Interviewer: What is the target, and where does the binder sit?

Designer: It is an MmcQ/YjbR family DNA-binding protein from Sinorhizobium. The binder, a nanobody, is modelled against a patch of strands, neighbouring loops and a little helix. All structures and binding outcomes here are computed predictions, not measurements.

Interviewer: The target sequence is: MLTAEIEKLALSLPGTQENAHFGARDFRVGNRIFMTLPEAGRAVFKFTPDQQRMLLETEPGVCAAVPGGWGARGWTSLYFVGADNELIRQSMETAWRNVAPRRLAIKSGDH

The starting nanobody is: EVQLVESGGGVVQPGGSLRLSCAASGFTIRRYSMYWYRQAAGIERELIASIDTDDTTWYVDSVKGRFTISRDNSENTMYLQMNSLRAEDTGLYYCAKTREPDPETPPLYPGQFYWGQGTLVTVSS

Backbone model:
Amino acid sequence: MLTAEIEKLALSLPGTQENAHFGARDFRVGNRIFMTLPEAGRAVFKFTPDQQRMLLETEPGVCAAVPGGWGARGWTSLYFVGADNELIRQSMETAWRNVAPRRLAIKSGDH
Amino acid sequence: EVQLVESGGGVVQPGGSLRLSCAASGFTIRRYSMYWYRQAAGIERELIASIDTDDTTWYVDSVKGRFTISRDNSENTMYLQMNSLRAEDTGLYYCAKTREPDPETPPLYPGQFYWGQGTLVTVSS
Repeated sequence: MLTAEIEKLALSLPGTQENAHFGARDFRVGNRIFMTLPEAGRAVFKFTPDQQRMLLETEPGVCAAVPGGWGARGWTSLYFVGADNELIRQSMETAWRNVAPRRLAIKSGDH
Repeated sequence: EVQLVESGGGVVQPGGSLRLSCAASGFTIRRYSMYWYRQAAGIERELIASIDTDDTTWYVDSVKGRFTISRDNSENTMYLQMNSLRAEDTGLYYCAKTREPDPETPPLYPGQFYWGQGTLVTVSS
């Protein structure tokens, strides 16, 4: 999946807006950030530690915990050039749900 | 104006110790997470240690147990104690602070930091 496709997919999620802070691109819902694009081919998602652990166990070739305390809190890099499109979509929706207002998460079919 | 000045680098034999200092001005280190990066020749800078505002520390696995990050808020100075040094620890060591006062996301882009000029550590037999 190309960077432009990642952007379109993120903006398709209800209430999602793109912004930037100190030169870093971010994607927000309810003014809470769930994804950043720090460089070509890498997306960084706001996961819980349990979500991160599951992804690292199932897809170790395309993801890694962010270094430092950020990674310990669940922030996870996905190298989307080598990743399956469904994995990218699922990862992005998971991160979005972690921060989305409940009304938007319920509409998207999340329990 | 934000400034970071590293010192304490030098030449040391394997197994030796060094203590690096990062003197900060233009901000109060207690209010920010602080970082040590190192750069070996021909490689991008690598995060090796961090200390958060609540003094929670993190280390990359290759230095864990050998390096200790700390800070003295009264002197506005951060330290890196490096013990049991190895040839692979050779490089230019940078302290860093985020430009964003209260980052909401991991600062993974070099442009998101203020950097010091670095201090050279050479570990050679």

Numbering runs sequentially along each chain, without an antibody scheme. Each step makes replacements in the template, the best nanobody so far. What comes of p.Pro101Glu/p.Pro106Tyr?

Designer: In CDR3, Pro101 grazes target Phe22, while Pro106 rests on target Val66, Trp70 and Trp75. The pair ranks lower and is dropped. Tyr106 keeps those partners and adds target Val44, while Glu101 has no lasting contact. Losing two prolines may loosen the loop.

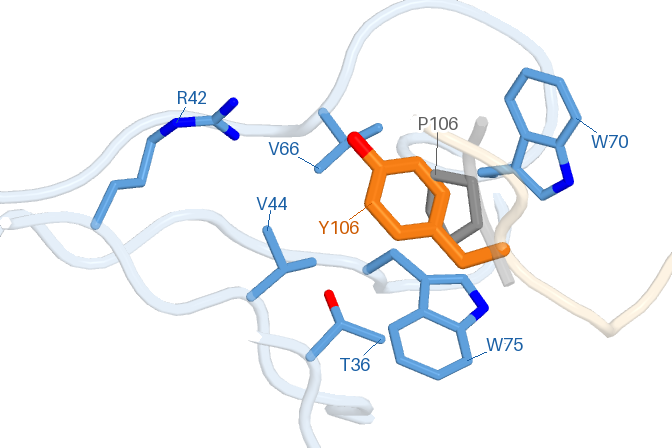
Replacement p.Pro106Tyr near target Val44, Val66, Trp70 and Trp75, with the old side chain gray, the new one orange and target residues blue. Throughout, dashed lines are the polar contacts of just the one model drawn; some don't hold up in repeat predictions, and the text doesn't count them.

Interviewer: And p.Glu100Gln/p.Pro107Phe?

Designer: These CDR3 residues lie against target Phe22 and Trp70, respectively. The variant ranks far lower. Phe107 still meets Trp70, but Gln100 disengages, and binder Thr105 loses its hydrogen bond to target His21. Either replacement could be responsible.

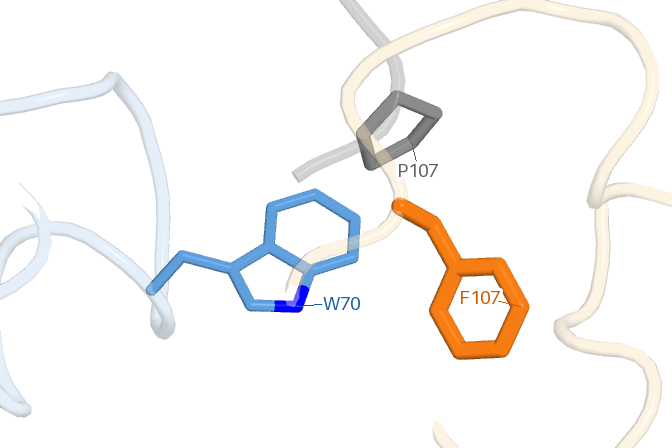
Replacement p.Pro107Phe beside target Trp70.

Interviewer: What about p.Ser50Leu?

Designer: Ser50, in CDR2, has no consistent target contact. The design ranks higher and becomes the template. Leu50 reaches target Pro67 and Gly68, and binder Tyr109 gains target Ala24. Leucine probably covers a loop surface that serine is too short to reach.

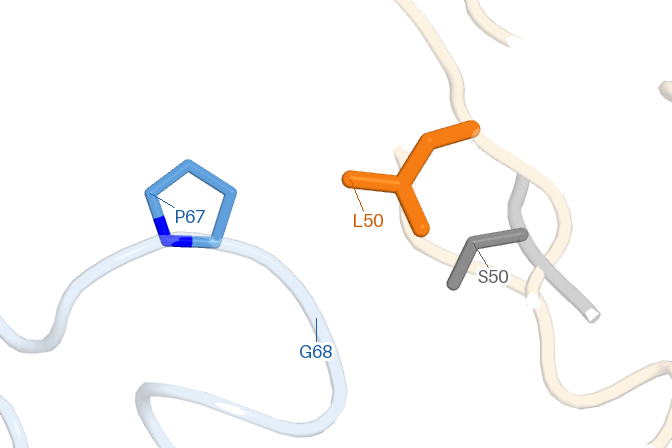
Replacement p.Ser50Leu with target Pro67 and Gly68.

Interviewer: How does p.Leu50Ser/p.Thr105Val fare?

Designer: Leu50 covers that loop, while Thr105 in CDR3 hydrogen-bonds to target His21 and touches target Ile33, Thr36 and Trp75. This ranks lower, so Leu50 stays. Ser50 only brushes target Gly69, and Val105 loses His21, although binder Asp52 gains a salt bridge to target Arg73. Undoing the leucine could account for the drop.

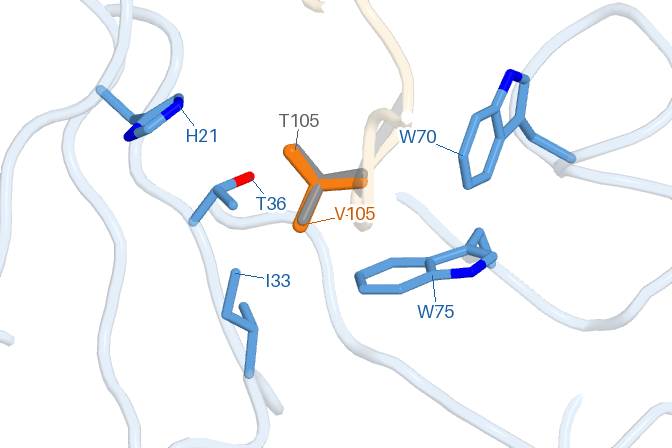
Replacement p.Thr105Val among target His21, Ile33, Thr36 and Trp75.

Interviewer: And p.Asp52Glu/p.Thr105Ile?

Designer: Asp52, in CDR2, just skims target Gly69, and Thr105 has the contacts I described. The result ranks higher, and both replacements carry forward. Glu52 hydrogen-bonds to the Gly69 backbone, while Ile105 keeps only target Ile33 and Thr36. Glutamate's extra reach may help, as may isoleucine's nonpolar surface, but their effects are not separated.

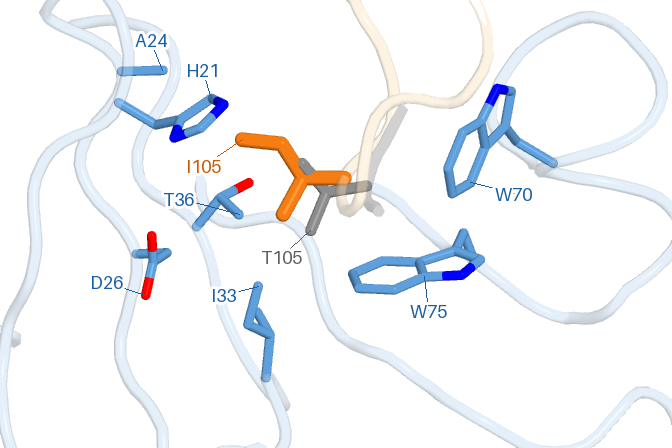
Replacement p.Thr105Ile among target His21, Ile33, Thr36 and Trp75.

Interviewer: What does p.Gly111Leu do?

Designer: Gly111, in CDR3, lightly brushes target Phe22. The ranking hardly moves, and the template keeps glycine. Leu111 does settle against Phe22, so an added contact need not improve predicted binding.

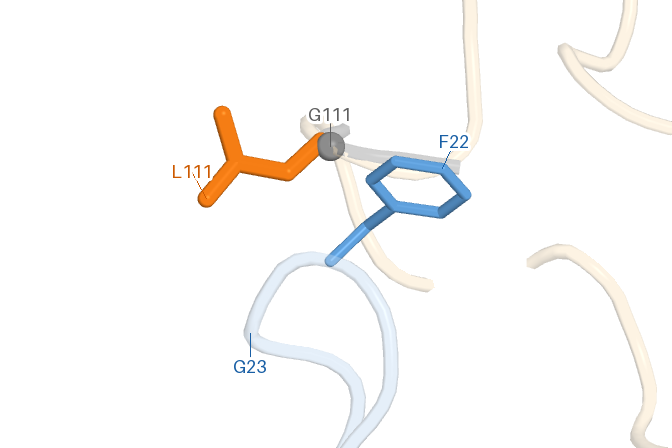
Replacement p.Gly111Leu near target Phe22 and Gly23.

Interviewer: And p.Ile105Asp?

Designer: Ile105 sits against target Ile33 and Thr36. The two designs rank about level, so isoleucine remains. Asp105 keeps both partners, adds target Trp75 and hydrogen-bonds to target His21. Binder Gln112 also bonds to His21, while binder Glu100 lets go of it. The exchange of partners may roughly cancel out.

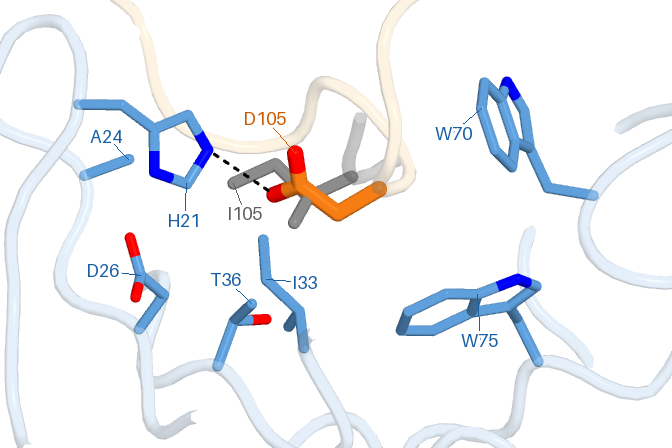
Replacement p.Ile105Asp with target His21, Ile33, Thr36 and Trp75.

Interviewer: What happens with p.Pro103Ser/p.Gln112Asn?

Designer: In CDR3, Pro103 leans on target Trp70 and Gln112 on target Ala24. This step ranks far lower. Ser103 scarcely reaches Trp70, Asn112 only grazes target Phe22, and binder Glu100 loses target His21. Both the proline ring and glutamine's length may matter, though neither is changed alone.

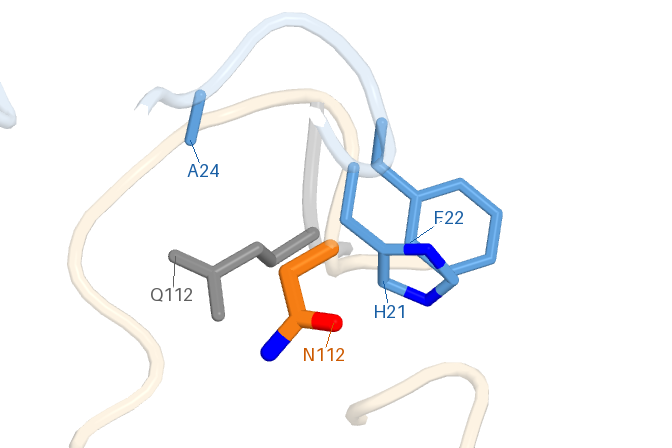
Replacement p.Gln112Asn near target His21, Phe22 and Ala24.

Interviewer: How about p.Gly111Tyr?

Designer: Gly111 has only its faint contact with target Phe22. Tyrosine ranks lower. Its ring makes no more than a glancing contact there either, so the contacts do not explain the decline.

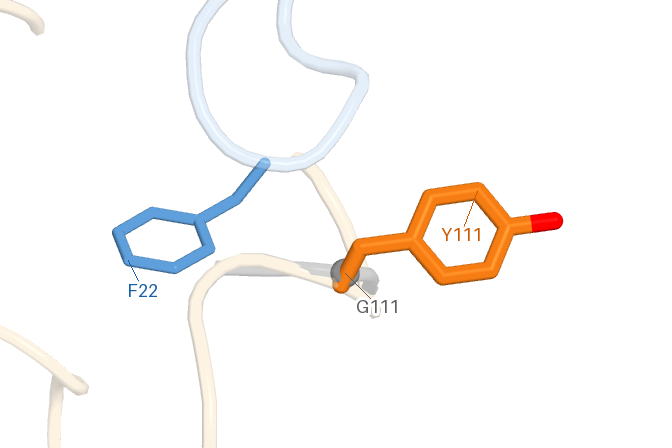
Replacement p.Gly111Tyr beside target Phe22.

Interviewer: And p.Leu50Phe/p.Pro103Leu?

Designer: Leu50 covers target Pro67 and Gly68, and Pro103 meets target Trp70. The combination ranks far lower. Phe50 keeps its partners, but Leu103 largely leaves Trp70. The binder's framework Leu47 also loses Pro67, and its Glu104 loses a salt bridge to target Arg28. Crowding by phenylalanine or a reshaped CDR3 could be the cause.

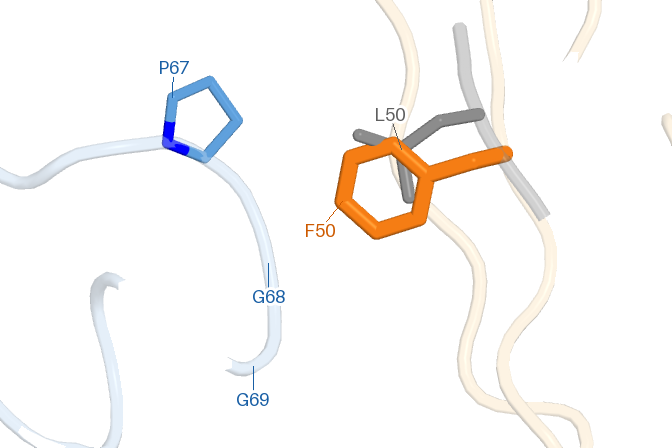
Replacement p.Leu50Phe with target Pro67, Gly68 and Gly69.

Interviewer: What of p.Pro106Met?

Designer: Pro106 nestles among target Val66, Trp70 and Trp75. With this single replacement, the design ranks far lower. Met106 touches target Pro67 and Trp70, and binder Leu50 shifts from target Pro67 and Gly68 to Trp70. Hydrophobicity alone seems insufficient here: proline's compact ring probably fits the surface while fixing the loop's shape.

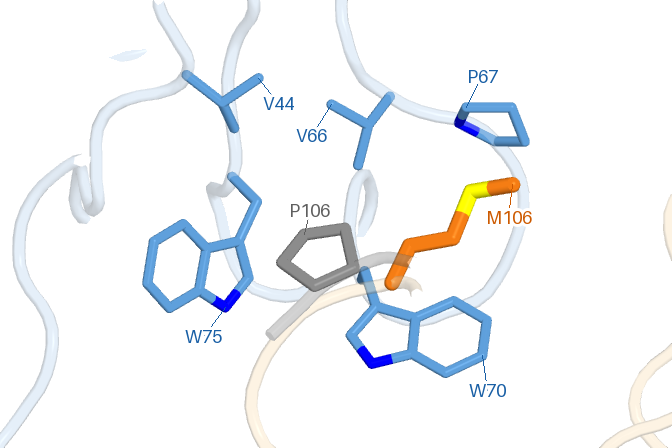
Replacement p.Pro106Met among target Val66, Pro67, Trp70 and Trp75.

Interviewer: And p.Leu108Phe?

Designer: Leu108, in CDR3, contacts target Pro38, Val44 and Val66. Phenylalanine ranks far lower. It retains only Val66, and binder Gln112 moves from target Ala24 to Phe22. A broad, flat ring apparently fits this nonpolar patch less well than a branched side chain.

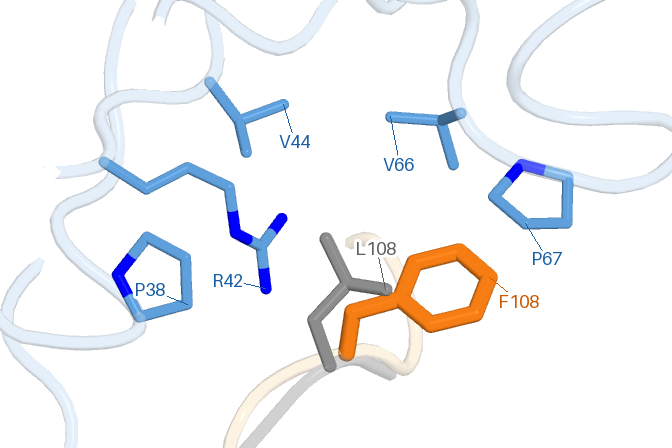
Replacement p.Leu108Phe near target Pro38, Val44 and Val66.

Interviewer: Where does p.Glu100Ile/p.Tyr109Val land?

Designer: Glu100 hydrogen-bonds to target His21 and touches target Phe22. Tyr109, also in CDR3, spans target Ala24 and Pro38. The pair ranks lower. Ile100 touches His21 but its side chain cannot hydrogen-bond, and Val109 keeps only Pro38. The salt bridge from binder Glu104 to target Arg28 also goes, so lost polar contacts may contribute.

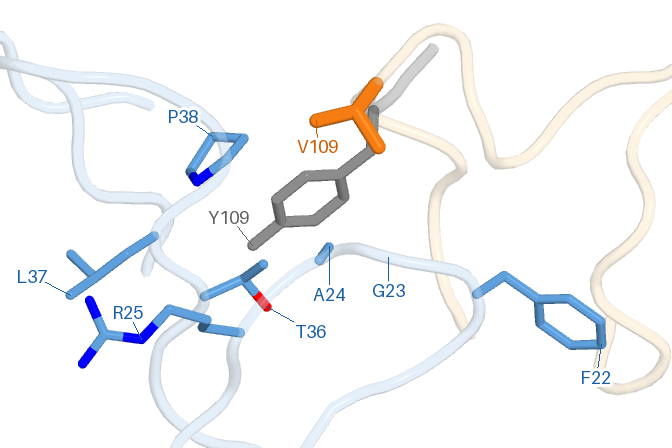
Replacement p.Tyr109Val near target Gly23, Ala24 and Pro38.

Interviewer: And p.Leu50Tyr/p.Glu52Asn?

Designer: Leu50 lies over target Pro67 and Gly68, and Glu52 bonds to the backbone of target Gly69. This variant ranks far lower. Tyr50 takes over that hydrogen bond and keeps Gly68 but loses Pro67, while Asn52 finds no regular partner. The target loop may prefer separate residues for packing and hydrogen bonding.

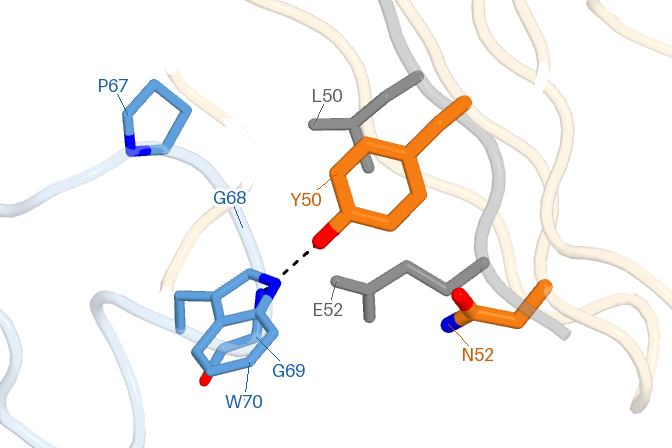
Replacements p.Leu50Tyr/p.Glu52Asn with target Pro67, Gly68, Gly69 and Trp70.

Interviewer: What comes of p.Pro106Ala/p.Tyr109Glu?

Designer: Pro106 contacts target Val66, Trp70 and Trp75, and Tyr109 contacts target Ala24 and Pro38. The design ranks far lower. Its placement on the target is too uncertain to describe new contacts. Removing nonpolar surface at both positions is a possible cause.

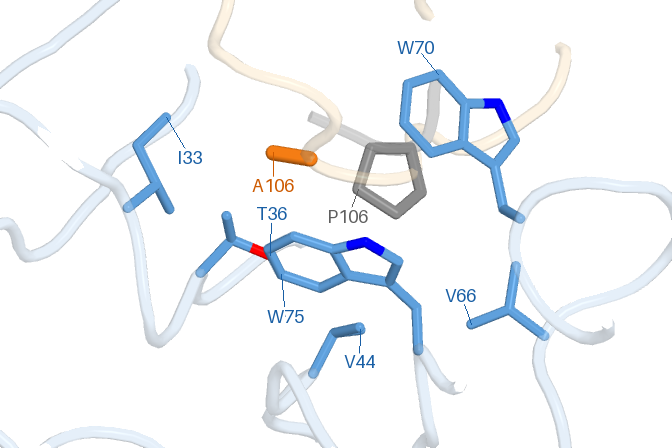
Replacement p.Pro106Ala with target Val66, Trp70 and Trp75.

Interviewer: And p.Glu100Val?

Designer: Glu100 rests against target His21 and Phe22, hydrogen-bonding to the histidine. Valine ranks lower. It makes no persistent target contact, which suggests that this position benefits from glutamate's reach and its carboxylate.

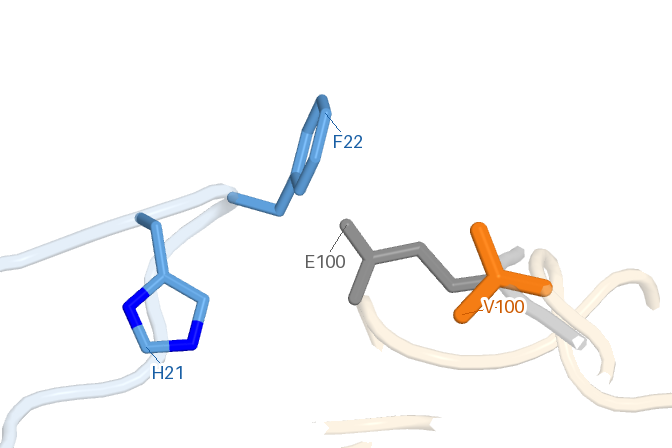
Replacement p.Glu100Val beside target His21 and Phe22.

Interviewer: How does p.Asp55Gly/p.Tyr109His fare?

Designer: Asp55, in CDR2, has no stable target contact, while Tyr109 touches target Ala24 and Pro38. Together the replacements rank higher, and both enter the template. Gly55 also stays clear of the target, His109 lies on target Gly23 and Ala24, and binder Leu108 gains target Arg42. The smaller ring may fit better, or glycine may relax CDR2, but neither can be credited alone.

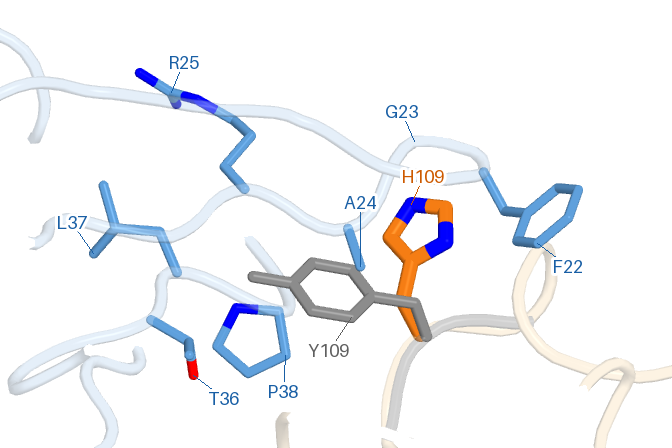
Replacement p.Tyr109His near target Gly23, Ala24 and Pro38.

Interviewer: And p.Gly111Tyr/p.Gln112Met?

Designer: Gly111 skims target Phe22, and Gln112 rests on target Ala24. This ranks lower, leaving the template unchanged. Tyr111 only grazes Phe22, Met112 makes faint contacts with target His21, Phe22 and Ala24, and binder Leu108 loses target Arg42. Tyrosine alone ranks lower in an earlier step, so methionine is not necessarily at fault.

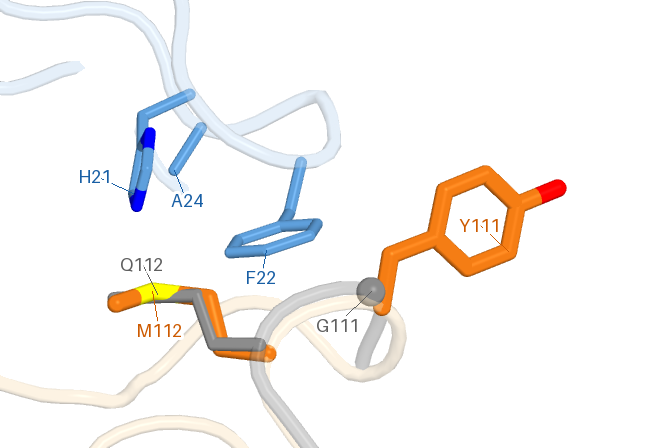
Replacements p.Gly111Tyr/p.Gln112Met near target His21, Phe22 and Ala24.

Interviewer: Which design is best overall?

Designer: The one carrying p.Ser50Leu/p.Asp52Glu/p.Asp55Gly/p.Thr105Ile/p.Tyr109His. It ranks far higher than the start, and its interface is predicted with confidence.

Its sequence is: EVQLVESGGGVVQPGGSLRLSCAASGFTIRRYSMYWYRQAAGIERELIALIETDGTTWYVDSVKGRFTISRDNSENTMYLQMNSLRAEDTGLYYCAKTREPDPEIPPLHPGQFYWGQGTLVTVSS

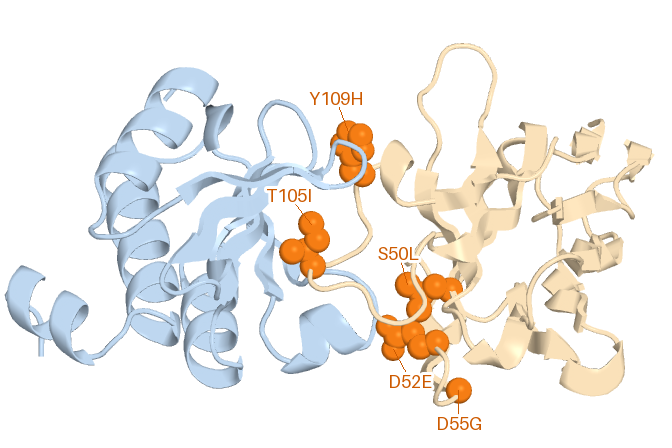
The whole final complex, with the target pale blue, the binder pale orange and side chains that differ from the start as orange spheres.

Interviewer: What does this target want from a binder?

Designer: The predictions favor a CDR3 built around compact nonpolar side chains. The clearest cases are Pro106, against target Val66, Trp70 and Trp75, and Leu108, against target Pro38, Arg42 and Val66. Binder Pro103 and Pro107 also meet Trp70, though the case for keeping them rests on paired replacements.

In CDR2, they favor leucine at 50, covering target Pro67 and Gly68 alongside binder Trp58, and probably glutamate at 52 to reach the backbone of target Gly69. Among the polar contacts, binder Glu100 to target His21 is worth preserving, and binder Glu104 pairs with target Arg28. Binder His109 and Gln112 rest on target Ala24. Position 105 is more tolerant, with isoleucine and aspartate ranking alike.

The predictions argue against methionine at binder position 106, phenylalanine at 108, valine at 100 and tyrosine at 111. Aromatic rings at 50 also look unfavorable, though they appear only in pairs. On this surface, modelled binding seems to depend more on side-chain shape and reach than on added bulk.